Engineer: How can a small helical protein cover exposed hydrophobic side chains while also satisfying backbone groups and nearby arginines? That is the problem at this site on bacterial glutaredoxin 2.

The target sequence is: MGSTFLILYSKPGCHLCEGLQEKLTQVNQPKFILEIRDITTREDWFAVYQYEIPVLCQKLQDREKPLPRLSPRASVKQLEQMLQKYLI

The starting minibinder, 64 residues long, is: MKVEFDFDKMSDKELAKKGMKYFSEAYDNPELEKELEKEFKENIEKVKKNKILYRRYKDYFLGD

Modelled complex:
């Protein structure tokens, strides 16, 4: 309950997804635990996300909060700023 | 690779799928990125009718 949990909905071969995941590994603050969800392994994820990936959500106790989408061109610093602003 | 959208014949789902492919491949490919931007600008009113495609355009090129 004291940790921040993020979910990245992704798919193998998605270069945009790989780019975001790489940037997430470079984020120093805030600290978080990242769960990668391959949408091809679950029909319910595929149905919702197949045209939307990458999708980054904060996992909360009772829901998943979608975080703002950033340009694929966004820097690691812009990603850090978005996380600092929108994580709850 | 050439950017090929047939806005008159392709379904909304086909356009969304092809959009995801092109945006993924345009990542770190400046020549394809320029072609994609040009195609979308030239067809912007049709792009706007496809919410998924328009969102990707805005994310990528407008910084939203």
């Amino acid at each position: 309950m004291g940790s921040t949990f993020l979910i990245l909905y992704s798919k193998p071969g998605c270069h945009l997804c790989e780019g975001l995941q790489e940037k997430l590994t470079q984020v120093n603050q805030p600290k978080f635990i990242l769960e990668i969800r391959d949408i091809t392994t679950r029909e319910d994820w595929f149905a919702v996300y197949q045209y939307e990936i990458p999708v980054l959500c904060q996992k909360l106790q009772d829901r998943e909060k979608p975080l703002p989408r950033l340009s694929p061109r966004a820097s690691v610093k812009q990603l850090e700023q978005m996380l600092q602003k929108y994580l709850i | 690779m050439k950017v090929e959208f047939d806005f008159d014949k392709m379904s909304d789902k086909e356009l969304a799928k092809k959009g995801m492919k092109y945006f993924s491949e345009a990542y770190d490919n400046p020549e394809l990125e320029k072609e994609l931007e040009k195609e979308f600008k030239e067809n912007i009113e049709k792009v706007k009718k496809n919410k998924i495609l328009y969102r990707r355009y805005k994310d990528y090129f407008l910084g939203d």

Analyst: The structures and all effects on binding are computed estimates, with no experimental test behind them. Each design is compared with the parent sequence, meaning the best one so far.

Engineer: What happens with F23M, in the binder's helix 1?

Analyst: F23 only grazes target L16. With methionine, the modelled interface deteriorates sharply, and no reliable binding pose emerges. So slight a contact does not explain the loss, though the ring may support the binder's own fold.

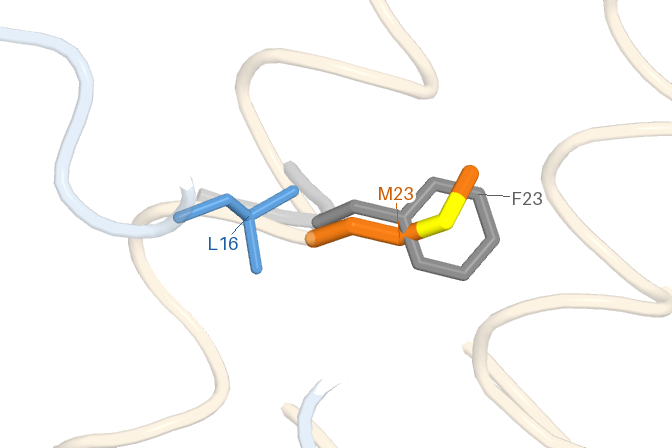
F23M is overlaid on the parent's pose near target L16, with the old side chain gray, the new one orange and the target blue. In every panel, a dashed line is a polar contact in that particular model; only those that persist from model to model count as bonds in the text.

Engineer: What about E25R/E33D/F61N?

Analyst: Binder E33, in helix 2, forms a salt bridge with target R73, while E25 and F61 brush target H15 and R73, respectively. The combination is expected to hurt badly, and the binder's placement becomes uncertain. Aspartate may be too short for the bridge, but any of the mutations could contribute.

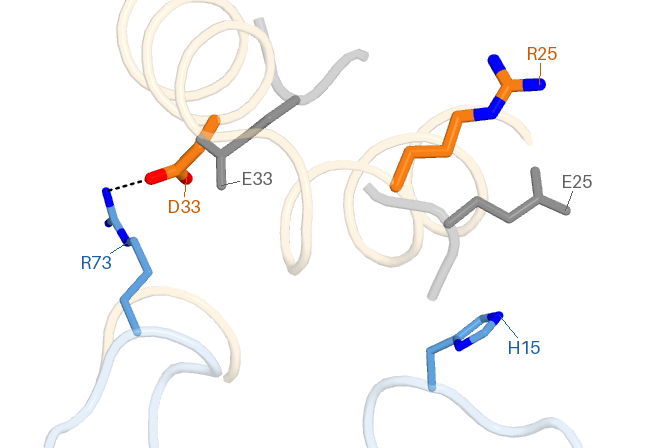
E33D and E25R are shown with target H15 and R73.

Engineer: How does M20Y/Y27V/D64Q fare?

Analyst: In helix 1, M20 rests on target I53, and Y27 lies across target H15, L16, G19 and P72. The terminal D64 skims target R69. The modelled interface deteriorates, leaving no dependable pose. Valine probably cannot cover the same surface as tyrosine, although its effect is not isolated.

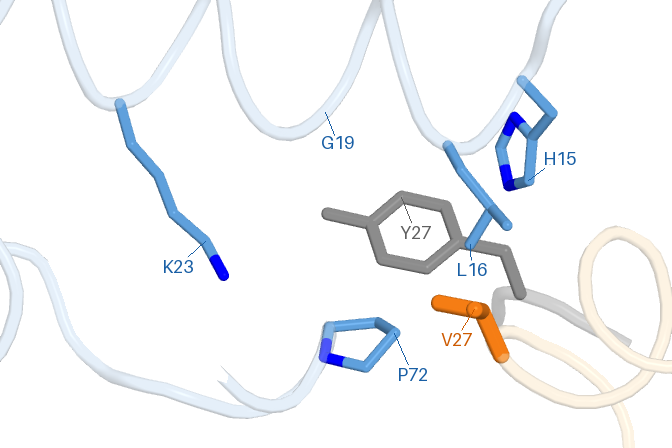
Y27V is shown with target H15, L16, G19, K23 and P72.

Engineer: And F61E alone?

Analyst: F61, in helix 3, has only marginal contact with target R73. Glutamate here is expected to hurt greatly, and its contacts cannot be assigned. An acid might seem suited to a nearby arginine, but the phenyl ring may matter more for packing the binder's helices.

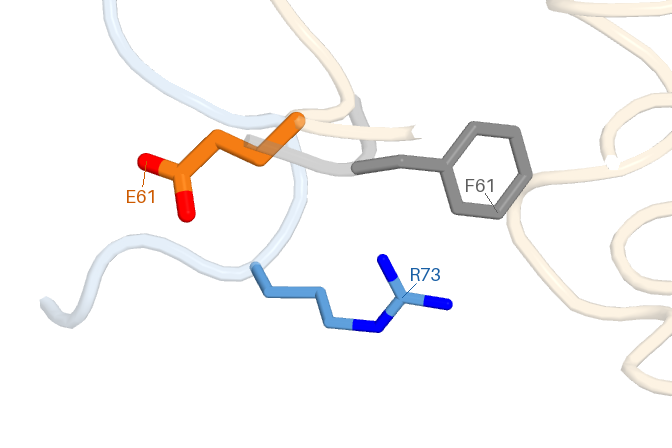
F61E appears beside target R73.

Engineer: What does E4K/Y27D/E45D do?

Analyst: Binder E4 and E45 have no lasting target contact, whereas Y27 covers the patch around target L16 and P72. The modelled interface deteriorates severely, with no clear pose. A plausible cause is the replacement of a broad ring by a small charged group that is costly to bury.

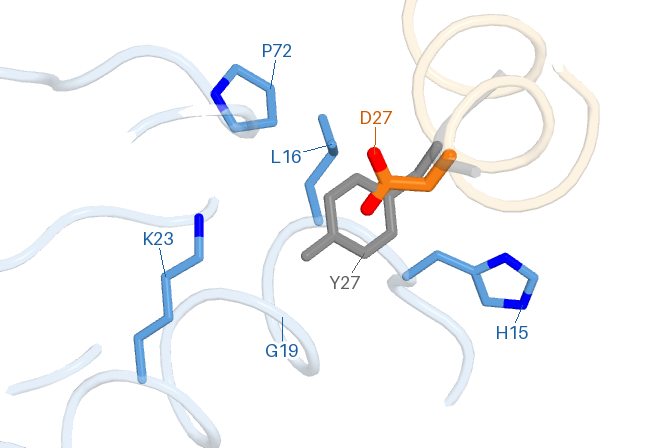
Y27D is shown with target H15, L16, G19, K23 and P72.

Engineer: What about A16W/M20E/F61D?

Analyst: Binder A16 sits against target Y51, M20 meets target I53, and F61 grazes target R73. This design is expected to hurt binding considerably, and no trustworthy arrangement appears. Tryptophan could crowd Y51, and the acids could disrupt hydrophobic packing.

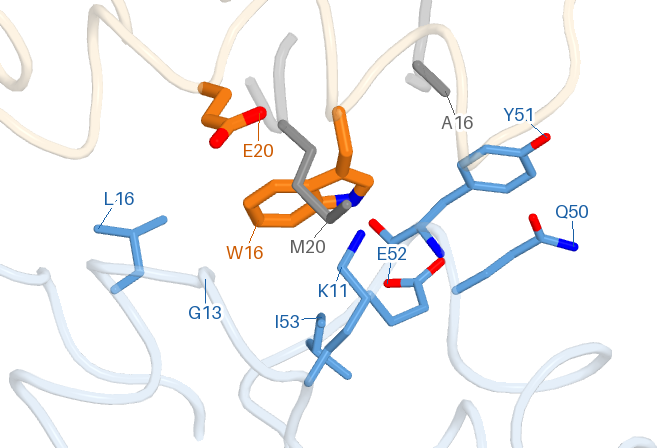
M20E and A16W are overlaid on the parent's pose near target Y51, E52 and I53.

Engineer: How about S24Y/R56V/D59S?

Analyst: Binder S24 hydrogen-bonds with target H15, and R56 with the backbone of target Y51 and I53. Binder D59 pairs with target R69, and its backbone bonds to target S71. The modelled interface deteriorates heavily, leaving the pose unresolved. Disturbing polar anchors on helices 1 and 3 together may be too costly.

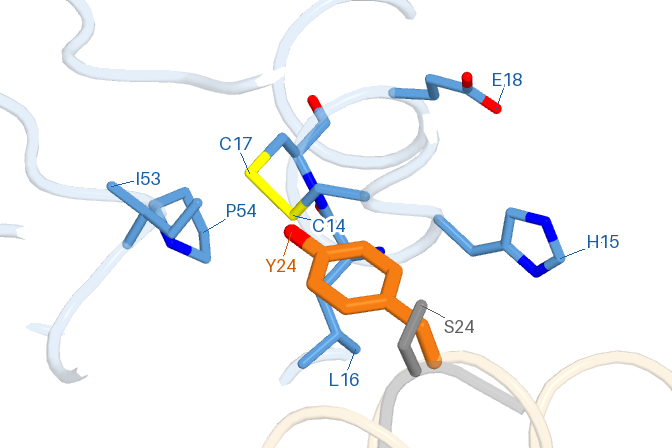
S24Y is overlaid on the parent's pose near target C14, H15 and L16.

Engineer: What follows from A16L/K17V?

Analyst: Both helix 1 residues lie against target Y51. Replacing them is expected to hurt substantially, and the new contacts are uncertain. Branched side chains may fit around that ring less well than a small alanine and a flexible lysine.

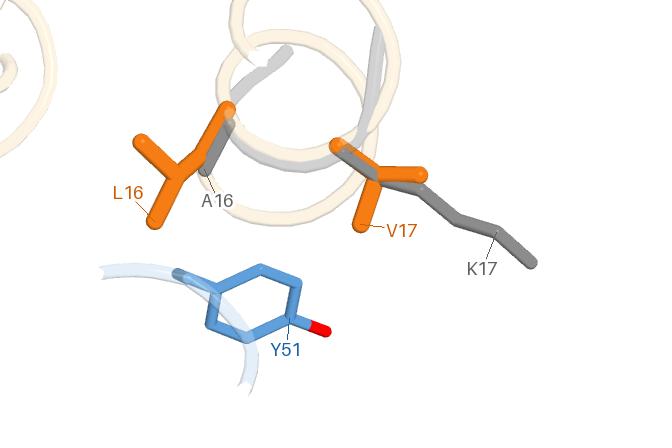
K17V and A16L are overlaid on the parent's pose beside target Y51.

Engineer: And Y60W/F61D?

Analyst: Y60, in helix 3, leans on target P72 and R73, and its neighbor F61 just reaches R73. The modelled interface deteriorates sharply, without a credible pose. Since an acid at 61 is already damaging alone, tryptophan cannot be judged from this pair.

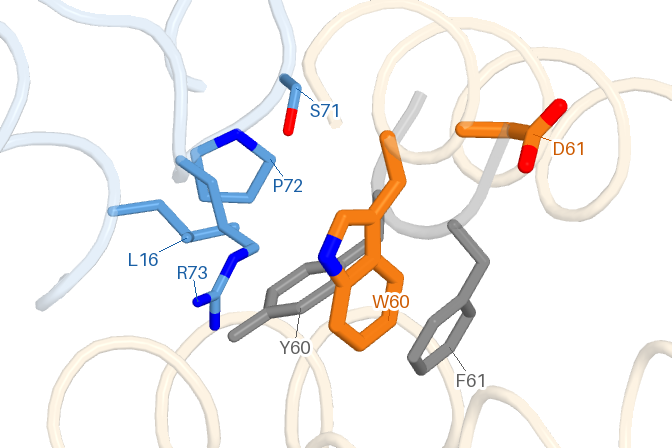
Y60W and F61D are shown with target L16, S71, P72 and R73.

Engineer: What is the prediction for M20Y/S24K/Y60S?

Analyst: The original residues meet target I53, H15 and the P72 loop, respectively. Together the mutations are expected to hurt badly, and the binder has no settled position. Lysine may suit the backbone near H15 poorly, while serine gives up aromatic packing surface.

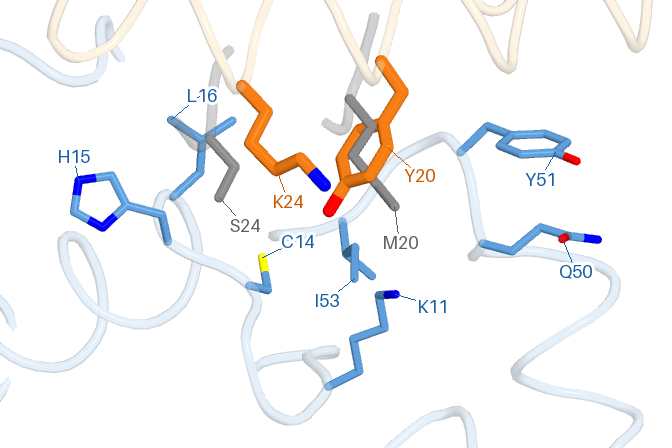
M20Y and S24K are shown with target residues including H15, L16, Y51 and I53.

Engineer: What about E33D/I52R/R55K?

Analyst: Binder E33 pairs with target R73, I52 touches target Y51, and R55 bridges to target E52 while lying against target R69. A large deterioration of the modelled interface follows, with no reliable geometry. Keeping a charge may not preserve a salt bridge when reach changes, and arginine at 52 adds charge to a packing position.

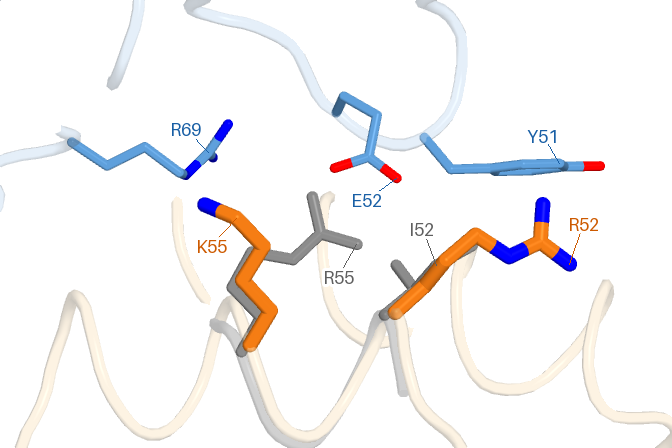
R55K and I52R are overlaid on the parent's pose near target Y51, E52 and R69.

Engineer: And I52M by itself?

Analyst: I52, in helix 3, sits against target Y51. Methionine is expected to hurt greatly despite being hydrophobic too. No dependable pose shows why, but isoleucine's more rigid, branched shape may matter.

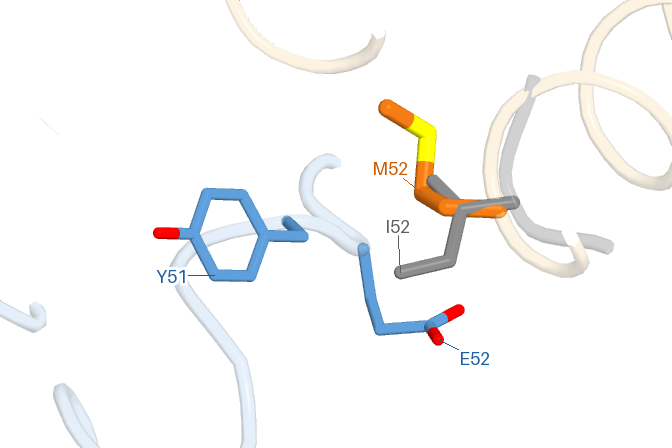
I52M appears with target Y51 and E52.

Engineer: How does M20H/S24Y/D59Q compare?

Analyst: Binder M20 covers target I53, S24 bonds to target H15, and D59 pairs with target R69. The modelled interface deteriorates severely, and the docking is uncertain. Possible causes include a more polar residue at 20, crowding at 24 and the missing charge at 59.

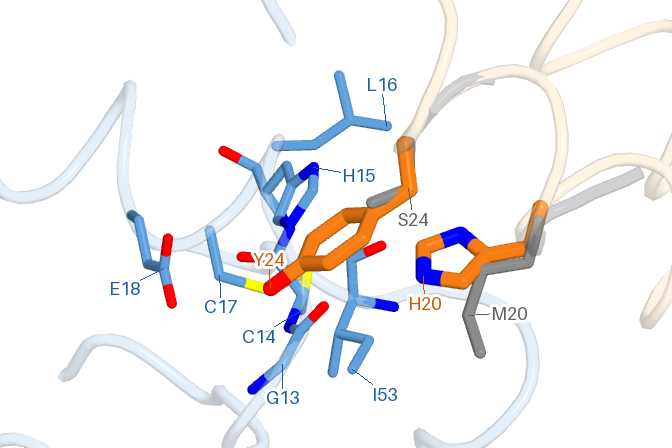
S24Y and M20H are overlaid on the parent's pose near target C14, H15, L16 and I53.

Engineer: What does M20Y/R56Y/Y60E give?

Analyst: Binder M20 contacts target I53, R56 bonds to the backbone of target Y51 and I53, and Y60 covers target P72 and R73. This set is expected to hurt considerably, with no convincing pose. Tyrosine may fit poorly against that backbone, and glutamate is probably a poor partner for proline.

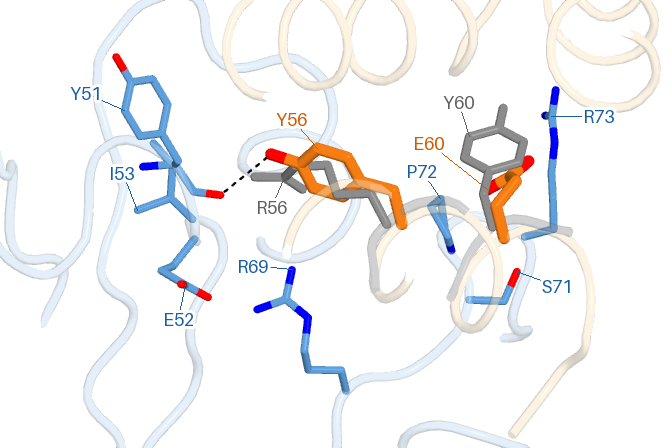
R56Y and Y60E are shown with target residues including Y51, I53, R69, P72 and R73.

Engineer: What about R56Q alone?

Analyst: Binder R56 bonds to the backbone of target Y51 and I53 and lies near target R69. The modelled interface improves, so this becomes the parent sequence. Q56 keeps the bond to Y51, and binder S24 gains one to the backbone of target G13. A neutral amide probably relieves repulsion from R69 while still donating a hydrogen bond, which seems to outweigh losing the bond to I53.

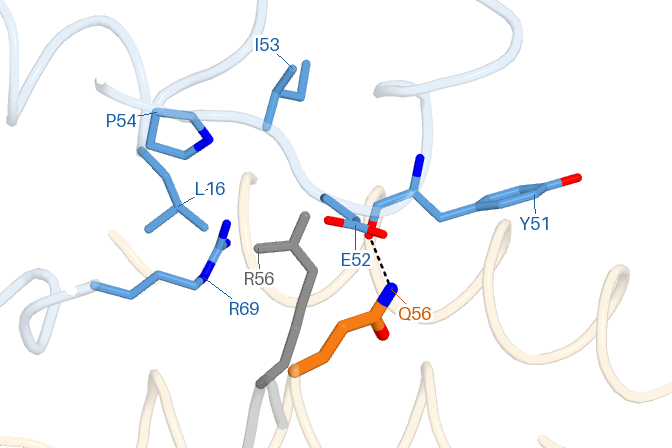
R56Q is shown with target residues including Y51, E52, I53 and R69.

Engineer: How does S24D/D64Q fare on that parent?

Analyst: Binder S24 bonds to target G13 and H15, while D64 now brushes target S71 and A74. The pair is expected to help, and both mutations are kept. D24 nestles against target C14, H15 and L16 and bonds to the backbone of H15 and L16. Q64 has no steady contact, and binder D28 loses a hydrogen bond to H15.

Backbone NH groups at the start of a helix, as here on the target, generally suit a carboxylate. That makes D24 the likelier contributor, though no design isolates it.

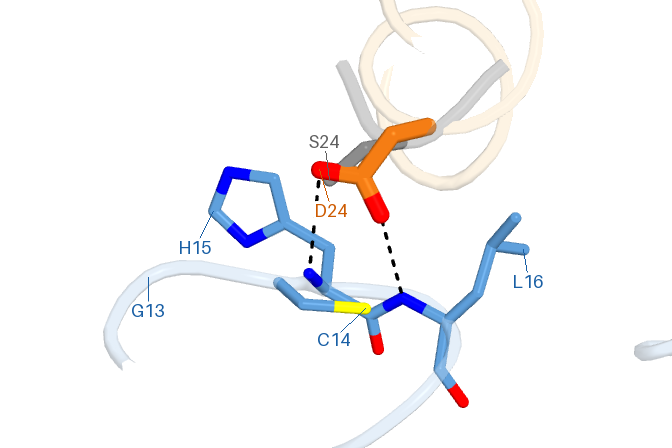
S24D is shown with target G13, C14, H15 and L16.

Engineer: What happens with K13D/Y27Q/Q64H?

Analyst: Binder K13 grazes target Y51, and Q64 has no stable partner. Y27 spans target H15, L16, G19, P72 and R73, its backbone bonding to R73. The modelled interface deteriorates sharply, so the parent sequence stays. Q27 bonds to the H15 backbone and touches L16, but loses G19, P72 and R73. D13 still only grazes Y51, and H64 skims target R69 and L70. The lost aromatic coverage is the likeliest cause.

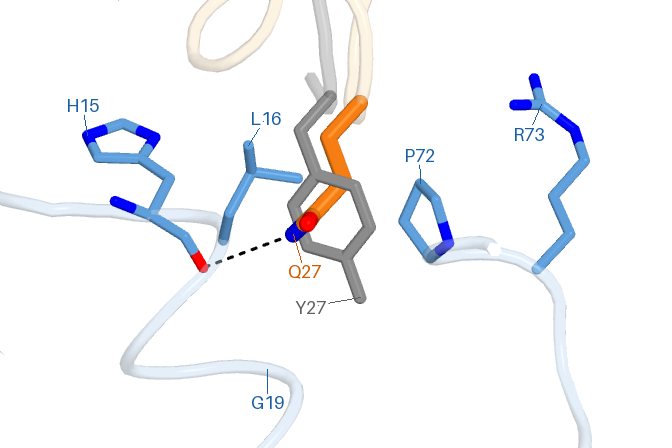
Y27Q is shown with target H15, L16, G19, P72 and R73.

Engineer: And M20F/D28K?

Analyst: In helix 1, M20 lies against target Y51 and I53, and D28 hardly reaches target H15. These mutations are expected to help and join the parent sequence. F20 keeps the same partners, while K28 now rests against H15. A rigid nonpolar ring may fill the hydrophobic patch better, and lysine's long chain may add packing, but their shares cannot be separated.

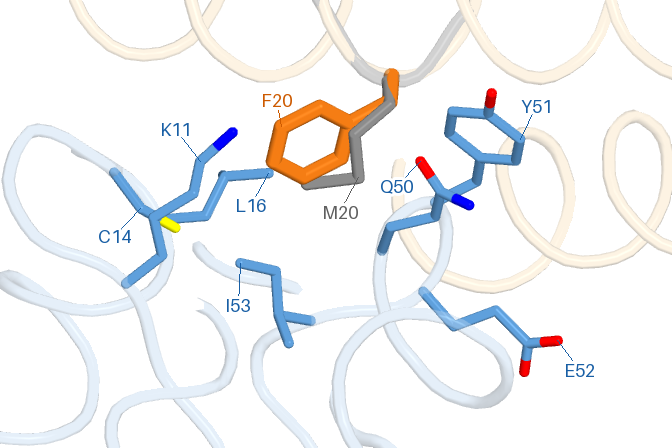
M20F is shown with target residues including L16, Y51 and I53.

Engineer: What about K2E/F40L/E45D?

Analyst: K2 is in the binder's opening loop, F40 and E45 are in helix 2, and none has a persistent target contact. The modelled interface improves, and all three mutations carry forward. The new residues make no steady contact either, so the contacts do not explain the gain.

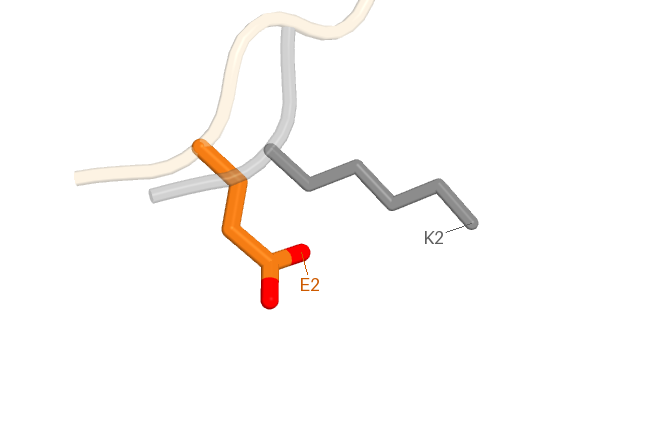
K2E is shown with no target residue close enough to draw.

Engineer: Which design is best overall?

Analyst: It carries K2E/M20F/S24D/D28K/F40L/E45D/R56Q/D64Q, and its confidently modelled interface is greatly improved over the start.

Its sequence is: MEVEFDFDKMSDKELAKKGFKYFDEAYKNPELEKELEKELKENIDKVKKNKILYRQYKDYFLGQ

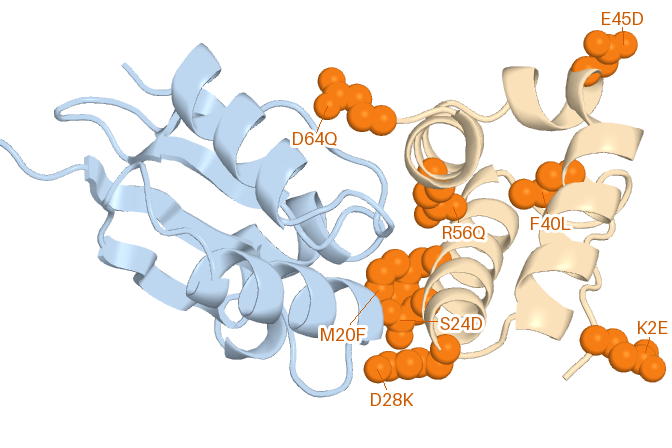
The final complex shows the target in pale blue and the binder in pale orange, with side chains that differ from the start as orange spheres.

Engineer: What does this target want from a binder?

Analyst: On binder helix 1, the predictions favor phenylalanine at 20 against target Y51 and I53, aspartate at 24 against the backbone of target H15 and L16, and tyrosine at 27 reaching across to target P72 and R73. Binder K13, A16 and K17 surround target Y51, and K28 lies against target H15.

On helices 2 and 3, they favor salt bridges from binder E33, R55 and D59 to target R73, E52 and R69, respectively. Neutral glutamine at 56 serves the target Y51 backbone, and tyrosine at 60 covers target P72 while bonding to R73.

They argue against positive charge at binder position 56, smaller residues at 27 and bulky ones at 16 or 24, although the evidence at 16, 24 and 27 comes from combined mutations. They also favor keeping binder F23, I52 and F61, where single substitutions are expected to hurt greatly despite modest contact with the target.